# Shaping an antibody interface against an archaeal DUF4872 protein

The surface this antibody covers is mostly helical, with nonpolar patches set among charged and polar side chains. It belongs to a DUF4872 domain-containing protein from Archaea, and the sequence shown may be just one domain of it.

Target sequence: MPTKMLKNAASNLLRSVPPQNAFYFYRAMGAPTGAAARNLPDFLGIINTIDITSLQFHLGRGDFENWVKMLGDNTLAKQLAGLKDKQLRGEQLRSELVDAVKARLTTLQKTSP

The binder is an antibody Fv, made of a heavy and a light variable domain.

Starting design: VH: QVQLQESGPGLVKPSETLSLTCTVSGFSVSDNNWHWVRQAPGKGLEWLGVIKYSGRTEYNTPFTSRLTISVDTSKNQFSLKLSSVTAADTAVYYCAREYTRALDHWGQGTLVTVSS VL: EIVLTQSPDFQSVTPKEKVTITCRASQSVYSELHWYQQKPDQSPKLLIKHAKLLESGIPSRFSGSGSGTDFTLTINSLEAEDAATYYCQQNFLTPLTFGQGTKLEIK

Here is the predicted structure of the unmutated complex.
């Protein structure tokens, strides 16, 4: 059985946040990419193709798990935090990050109307 | 520059195992996920499966009992074995690299004919 | 399994005209849809990734649009070398699936 999430909880995790709560992608301190995610689907689209240095930068800082926790998804946040310990680089990191977010979106999509 | 080249027998007898190898140059096979796709003559593209950088595999549903994809990091190759072949398995077989989640490089393809 | 349905199956077109090919997914794939070109006796070639992103080295006359279930590949001012079969492909869910293809032929 998939997760026992209520429909309201899944809908809330898929919500768009206002721009002040969006995730802004950087390559390094002071080096914005111009990309921003306001919800998990936006986030998936950006992490699919963004420069790998941006993914490495944010993962190392804990930025991904913190933003996802702010959305209220503690399950995904814990999963993303665990990726730091795997010494992933390049397309390996992208693959794991994308797989985690896709799996979560698939679960949330099935529990939404 | 990434280059992929398929190799293997072009003729396989029914009920036997089709075995192909994809040789990768310009990149390490352990850095990416790698796919096999086939195309029967005059038909469309059919995804067979992927081997991930980690060694994990995913196969298209009709092939789960017959298909094995494996990697040999010392030779920088990945391979396909398809058991119990029939004429329906006659196709051009392509290997492909996954990069930024799309299949950005493809081998030249190799025709495998299943015939007595 | 996500079914991708392309339209049309076949189109005979005049050079320099605009060509539009559609791909419809049986459920949302968000932006996880890619377009490939396959010329006769050649391997597929990636044209557009993630619905809208033009692959490096592909002419700007190719563009993609859409999200969710409805996607479009556009060739603006068709050239003779664009005679090929075009496939959409999704990678949102395993198994990865392709559309049935759209064959473009030059009049």

Residues are numbered sequentially along each chain, not by an antibody convention, and binder residues are marked heavy or light. All structures and binding effects here are inferred by computation, not observed. Each design applies its swaps to the running best, initially the starting design, and is compared with it. Because swaps come in groups, an outcome belongs to the whole group.

## The surface from target Glu91 to Lys102

Heavy Asn33Tyr, heavy Tyr99Trp and light Leu93Trp are predicted to render the binder far less potent at binding the target. Beforehand, heavy Asn33 hydrogen-bonds to target Ser95, heavy Tyr99 rests against target Glu91, and light Leu93 grazes target Thr106. All three side chains grow, so crowding is plausible, but the variant has no reliable bound structure to confirm it.

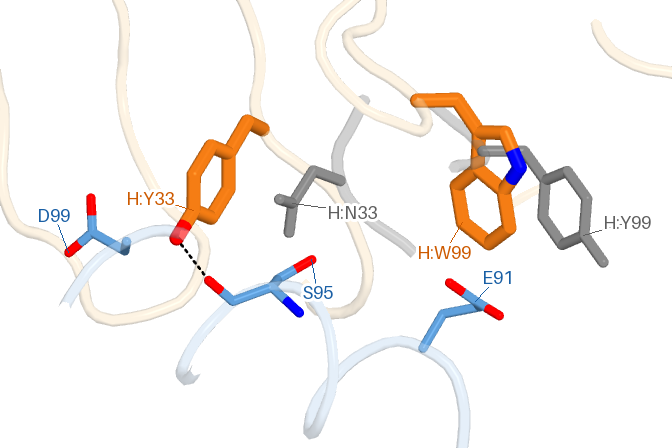
Heavy Asn33Tyr and Tyr99Trp near target Glu91, Ser95 and Asp99, with old side chains in gray, new ones in orange and target residues in blue. These views use one predicted model apiece and draw its polar contacts as dashes; the description keeps to bonds found in a majority of the models.

Heavy Tyr53Gln, heavy Arg101Met and light Asn91Glu are likely a setback. Heavy Gln53 still reaches target Gln92 but gives up the ring's contacts with target Leu88 and Glu96. Neutral heavy Met101 cannot keep the arginine's salt bridge to target Asp99, while light Glu91 merely retains a backbone hydrogen bond to target Lys102. The heavy-chain losses may explain the decline.

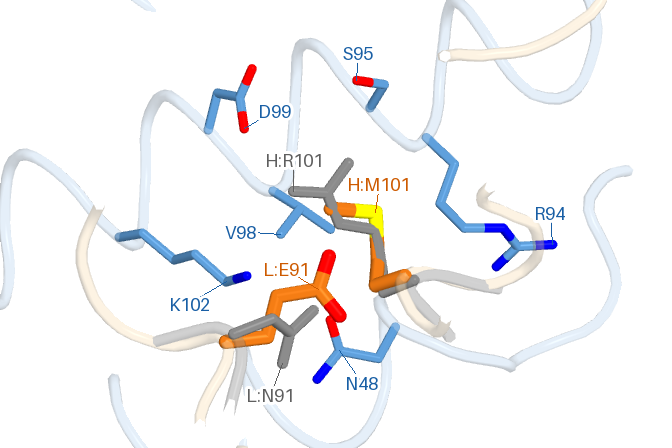
Heavy Arg101Met and light Asn91Glu near target Asn48, Val98, Asp99 and Lys102.

The heavy Tyr99Glu and Thr100Ile swaps seem to hurt predicted binding badly. In the running best, both positions contact target Glu91, and heavy Thr100 also leans on target Thr49. The variant cannot be placed with confidence, so repulsion between the new glutamate and target Glu91 remains a conjecture.

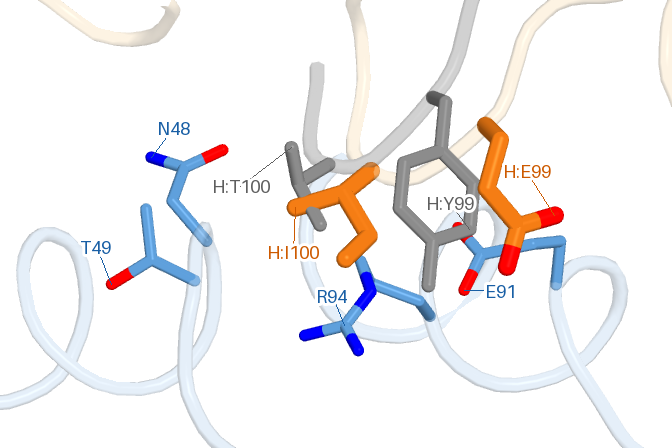
Heavy Tyr99Glu and Thr100Ile near target Thr49, Glu91 and Arg94.

For light Tyr30Phe with light Phe92Gln, the computed result is a large loss relative to the running best. Light Tyr30 originally lies against target Pro41, and light Phe92 against target Leu44 and Lys102. Polar glutamine may be a poor substitute for a ring covering those carbon chains, though no dependable complex emerges to show it.

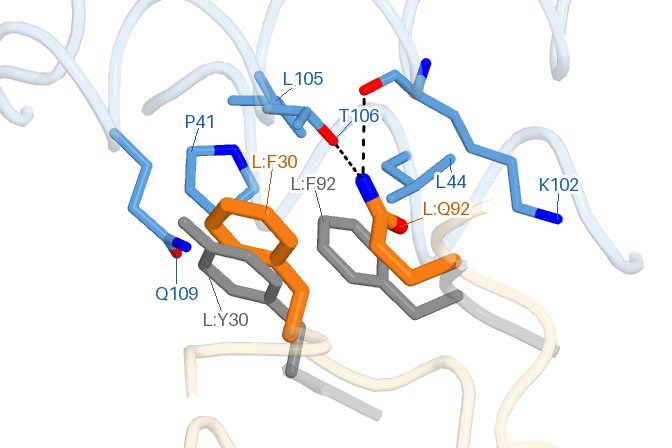
Light Tyr30Phe and Phe92Gln near target Pro41, Leu44 and Lys102.

Under heavy Tyr53Phe and light Ser31Thr, the interface is expected to become stronger. Without its hydroxyl, the heavy-chain ring loses a hydrogen bond to target Glu96, but it stays against target Leu88, Gln92 and Glu96 and adds target Ser95. Light Thr31 brushes target Gly45, where serine had no steady partner, and light Tyr30 gains packing against target Gln109. The ring may therefore matter more than its hydroxyl. Both swaps enter the running best.

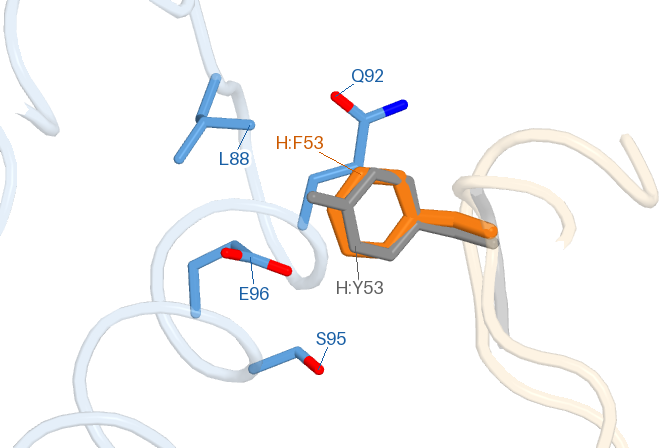
Heavy Tyr53Phe near target Leu88, Gln92, Ser95 and Glu96.

## Heavy CDR3 and the surrounding loops

Heavy Ser30Lys and Thr100Arg may leave the binder far less potent in predicted binding. Heavy Arg100 forms a salt bridge with target Glu91, where threonine made a backbone hydrogen bond. However, heavy Lys30 loses serine's backbone bond to target Gln92, heavy Phe53 leaves target Leu88, and heavy Arg101 leaves target Arg94. An attractive new charge pair has to be weighed against what disappears around it.

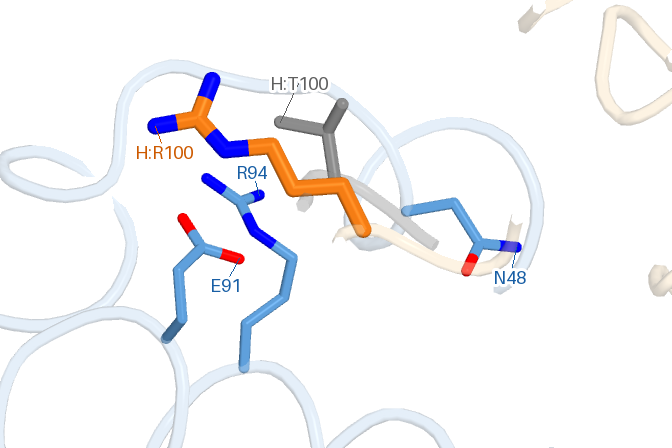
Heavy Thr100Arg near target Asn48, Glu91 and Arg94.

Heavy Thr100Arg with light Asn91Thr and Leu93Glu is likely a step backward. Heavy Arg100 pairs with target Glu91 and bonds to the backbone of target Thr49, but lies against the like charge of target Arg94. The swapped light positions keep their contacts, while heavy Ser30, Phe53 and Arg101 each lose some of theirs. Adjacent arginines may bring too much bulk or positive charge to this spot.

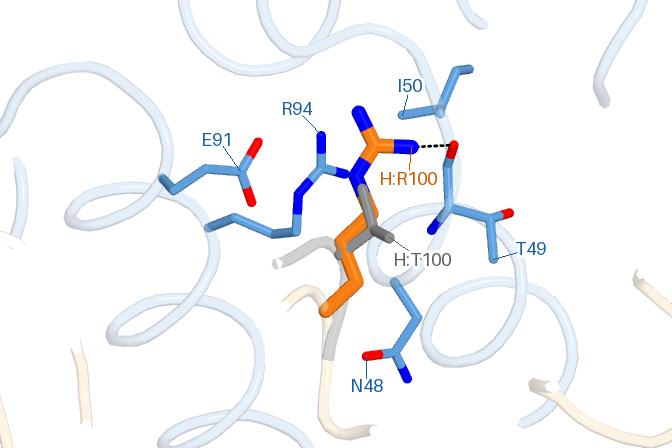
Heavy Thr100Arg near target Thr49, Glu91 and Arg94.

The heavy Asn32Asp and light Leu53Val swaps appear to do great harm to modelled binding. Heavy Asn32 only skims target Glu91, and light Leu53 sits against target Thr49. An acid near that glutamate or a shorter reach toward the threonine could be responsible, but the new binding geometry is too uncertain to tell.

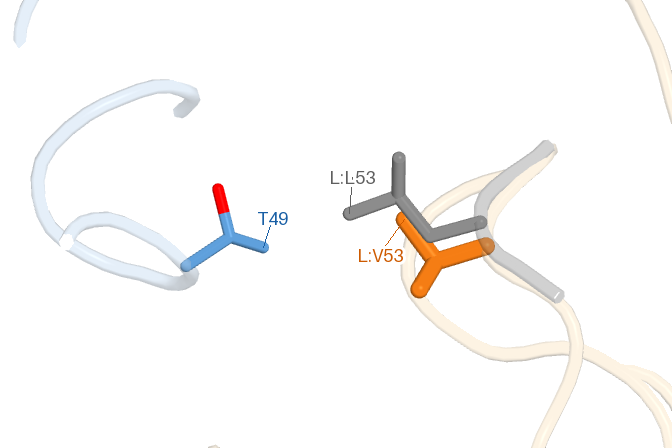
Light Leu53Val near target Thr49.

When heavy Phe53Trp and light Phe92Arg are examined, the prediction is a steep loss. The original rings cover patches around target Leu88 and Leu44, respectively. Tryptophan may be too large for the first, and arginine would bring positive charge close to target Lys102 at the second. No trustworthy complex is available to check either idea.

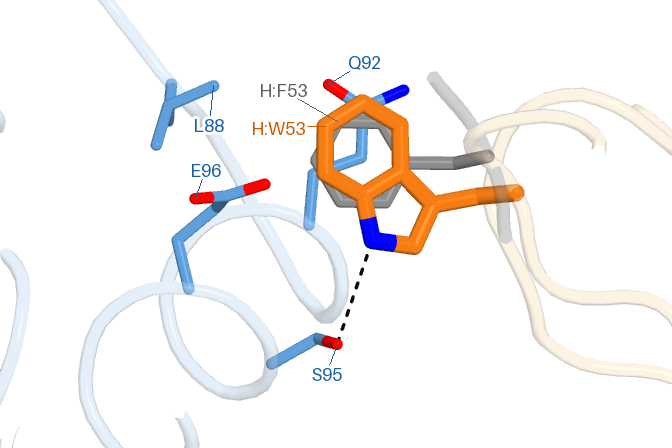
Heavy Phe53Trp near target Leu88, Gln92, Ser95 and Glu96.

With heavy Tyr99Lys and Arg101Tyr, the modelled interface becomes much weaker. Heavy Lys99 gives up the contact with target Glu91, and the neighboring backbone bond from heavy Thr100 goes too. Heavy Tyr101 lies against target Val98 and Lys102 but replaces the salt bridge to target Asp99 with hydrogen bonding. New light-chain contacts with target Leu105 and Gln109 apparently do not compensate.

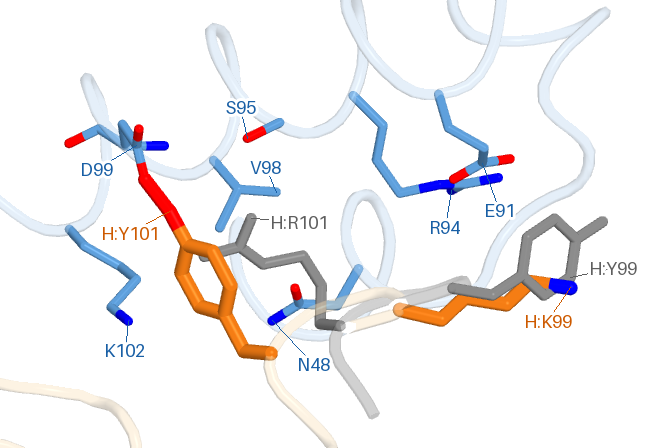
Heavy Tyr99Lys and Arg101Tyr near target Glu91, Val98, Asp99 and Lys102.

## Around target Asn48, Arg94 and Lys102

Heavy Ser30Gly, light Glu32Ile and light Leu93Glu are expected to make the binder far less potent. In the running best, light Glu32 hydrogen-bonds to target Asn48 and forms a salt bridge with target Lys102, and isoleucine can do neither. That seems the likeliest cost, since heavy Ser30 binds through its backbone and light Leu93 hardly reaches the target. The variant's own contacts cannot be assigned reliably.

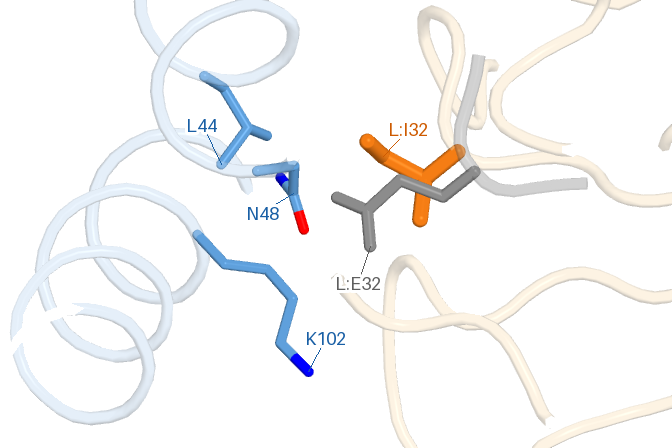
Light Glu32Ile near target Leu44, Asn48 and Lys102.

Heavy Ser54Thr, heavy Thr100Arg and light Leu93Glu are likely a major setback. Heavy Thr54 and light Glu93 make only glancing contact, while heavy Arg100 again meets both target Glu91 and Arg94. Heavy Ser30 and Asn33 lose their hydrogen bonds, and heavy Phe53 leaves target Leu88. The recurring losses suggest that an extra arginine beside heavy Arg101 disturbs the other heavy loops.

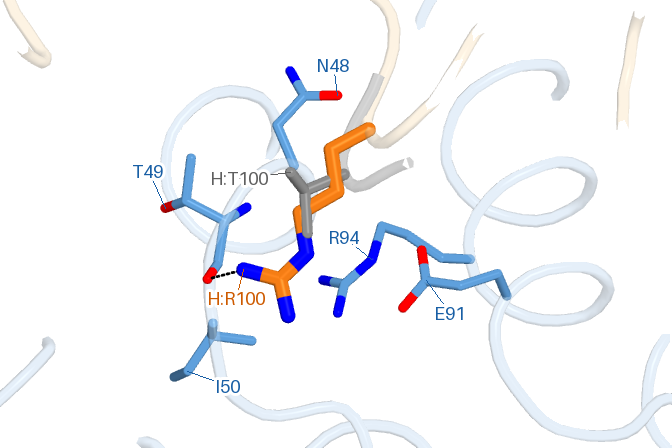
Heavy Thr100Arg near target Asn48, Thr49, Glu91 and Arg94.

The combination of heavy Thr100Arg, heavy Arg101Ser and light Asn91Thr seems to help predicted binding. Heavy Arg100 again bridges to target Glu91. Heavy Ser101 gives up the salt bridge to target Asp99 but hydrogen-bonds to target Asn48 and Lys102, removing a like charge from beside that lysine. Light Thr91 keeps its backbone bond, and the light chain gains packing against target Leu44 and Leu105.

The earlier design with heavy Arg100 and light Thr91 kept heavy Arg101, so serine may be what lets the new arginine fit. That design also carried light Leu93Glu, which clouds the comparison. All three swaps are carried forward.

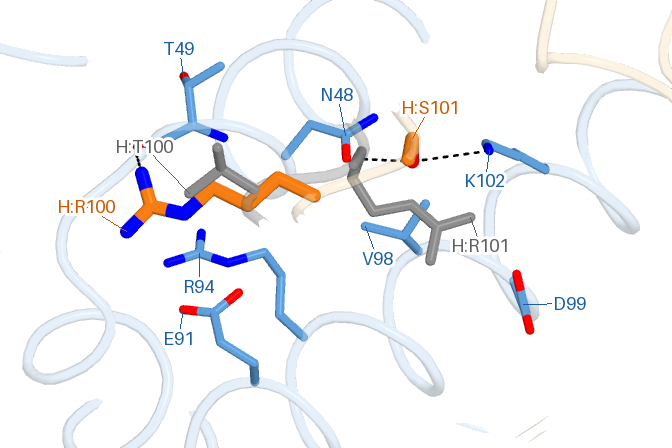
Heavy Thr100Arg and Arg101Ser near target Asn48, Glu91, Arg94, Asp99 and Lys102.

## The heavy-chain side, from target Arg89 to Asp99

For heavy Arg56Ile with light Leu93Val, computed binding is about level with the running best, which stays as it is. Isoleucine gives up salt bridges to target Glu96 and Asp99, and valine loosens the contact with target Thr106. The contacts do not explain why this costs so little.

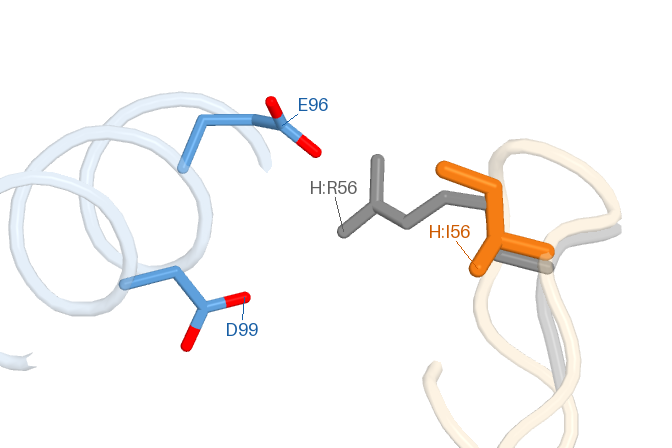
Heavy Arg56Ile near target Glu96 and Asp99.

Under heavy Ser30Asn and Tyr99Asn, the interface is predicted to be neither clearly stronger nor weaker. Heavy Asn30 restores a backbone hydrogen bond to target Gln92, while heavy Asn99 only grazes target Glu91, where the ring had packed. Heavy Ser101 also loses its bond to target Lys102. The gains and losses may cancel, and neither swap is kept.

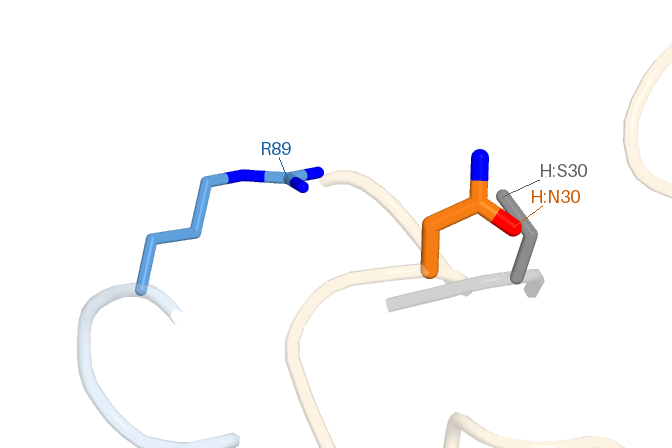
Heavy Ser30Asn near target Arg89.

## The heavy and light CDR3 loops

Heavy Arg100Tyr, light Thr91Trp and light Leu96Tyr are predicted to render the binder more potent. Heavy Tyr100 trades the salt bridge to target Glu91 for a backbone hydrogen bond and lays an uncharged ring against target Thr49 and Arg94, plausibly easing repulsion. Light Tyr96 hydrogen-bonds to target Lys102, which leucine did not reach, although heavy Ser101 lets go of that lysine. Light Trp91 keeps the backbone bond to it, and heavy Asp31 gains a salt bridge with target Arg89. This design becomes the running best.

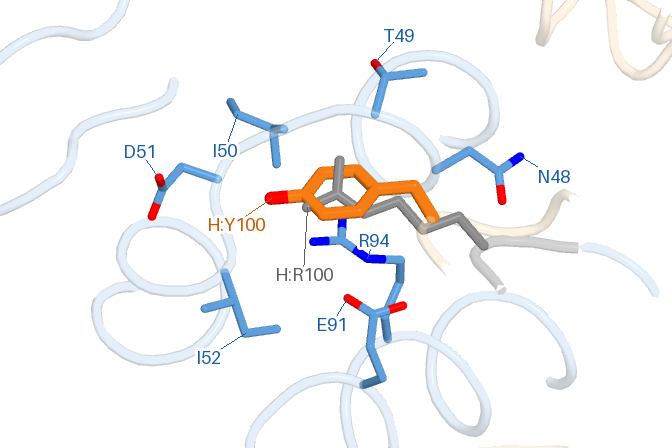
Heavy Arg100Tyr near target Thr49, Glu91 and Arg94.

Heavy Tyr100Thr with Ser101Gly is likely a setback. Threonine preserves the backbone bond to target Glu91 but not the packing against target Thr49 and Arg94. Glycine, lacking a side chain, loses serine's hydrogen bond to target Asn48. The trimmed loop probably fills this part of the interface less well.

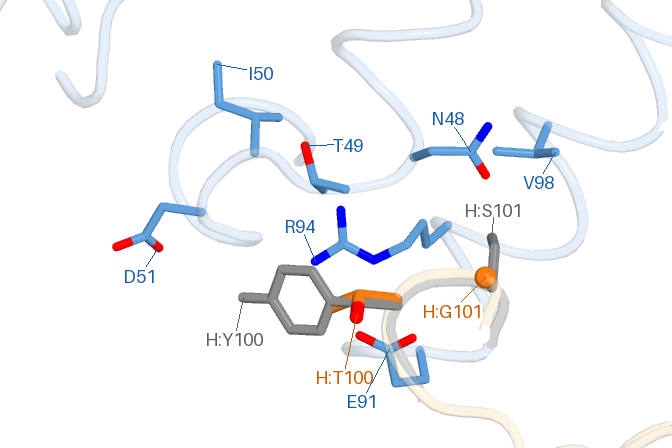
Heavy Tyr100Thr and Ser101Gly near target Asn48, Thr49, Glu91 and Arg94.

Heavy Asn33His, heavy Tyr100Phe and light Phe92Met seem to hurt computed binding severely. Heavy His33 still bonds to target Ser95, and the other new side chains preserve their packing. Yet heavy Phe100 loses the backbone hydrogen bond to target Glu91, and light Met92 loses the one to target Lys102. The loops may have shifted, though these modest changes only partly explain so large a drop.

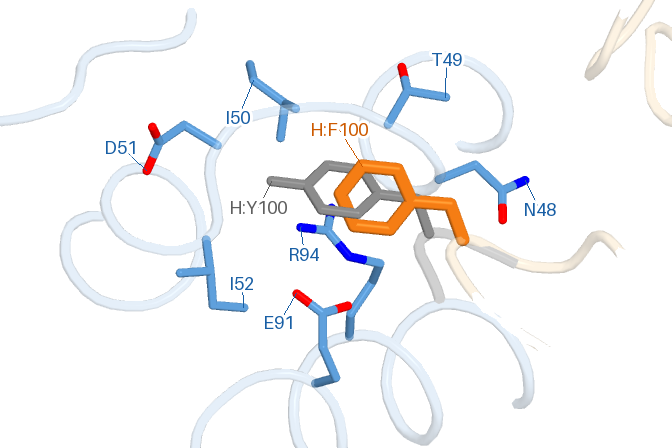
Heavy Tyr100Phe near target Thr49, Glu91 and Arg94.

## The whole interface

The best design overall differs from the start by heavy Tyr53Phe, Thr100Tyr and Arg101Ser, and light Ser31Thr, Asn91Trp and Leu96Tyr. It is predicted to bind far better than the starting design, and its interface is modelled with confidence.

Final design: VH: QVQLQESGPGLVKPSETLSLTCTVSGFSVSDNNWHWVRQAPGKGLEWLGVIKFSGRTEYNTPFTSRLTISVDTSKNQFSLKLSSVTAADTAVYYCAREYYSALDHWGQGTLVTVSS VL: EIVLTQSPDFQSVTPKEKVTITCRASQSVYTELHWYQQKPDQSPKLLIKHAKLLESGIPSRFSGSGSGTDFTLTINSLEAEDAATYYCQQWFLTPYTFGQGTKLEIK

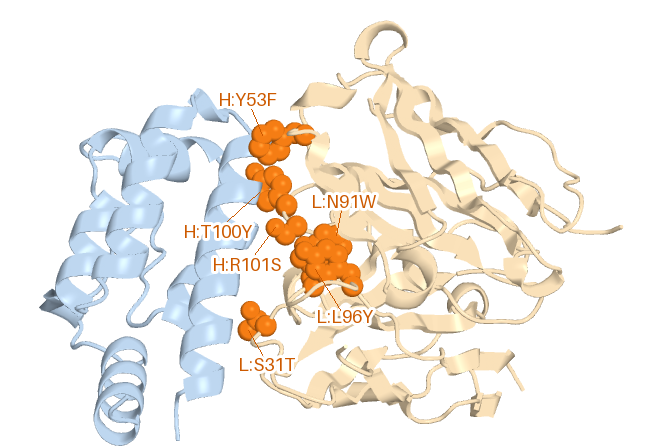
The whole final complex, with the target in pale blue, the binder in pale orange and side chains that differ from the start as orange spheres.

The predictions favor aromatic rings on three patches: heavy Phe53 over target Leu88, Gln92 and Glu96, heavy Tyr100 over target Thr49 and Arg94, and light Phe92 over target Leu44, Lys102 and Leu105. Between them they favor polar partners, with small heavy Ser101 and acidic light Glu32 for target Asn48, heavy Asn33 for target Ser95, and light Tyr96 for target Lys102. The favored design also keeps heavy Lys52 paired with target Asp99, along with backbone hydrogen bonds to target Glu91 and Lys102.

Since no swap is tested alone, the warnings apply to combinations. The predictions disfavor designs that put arginine at both heavy 100 and 101, replace light Phe92 or Glu32, enlarge heavy Asn33, or place glutamine or tryptophan at heavy 53. Designs with a charge or tryptophan at heavy 99 also fare poorly, although asparagine appears tolerated there. On this surface, the predictions favor well-fitted rings and preserved hydrogen bonds more consistently than added charge.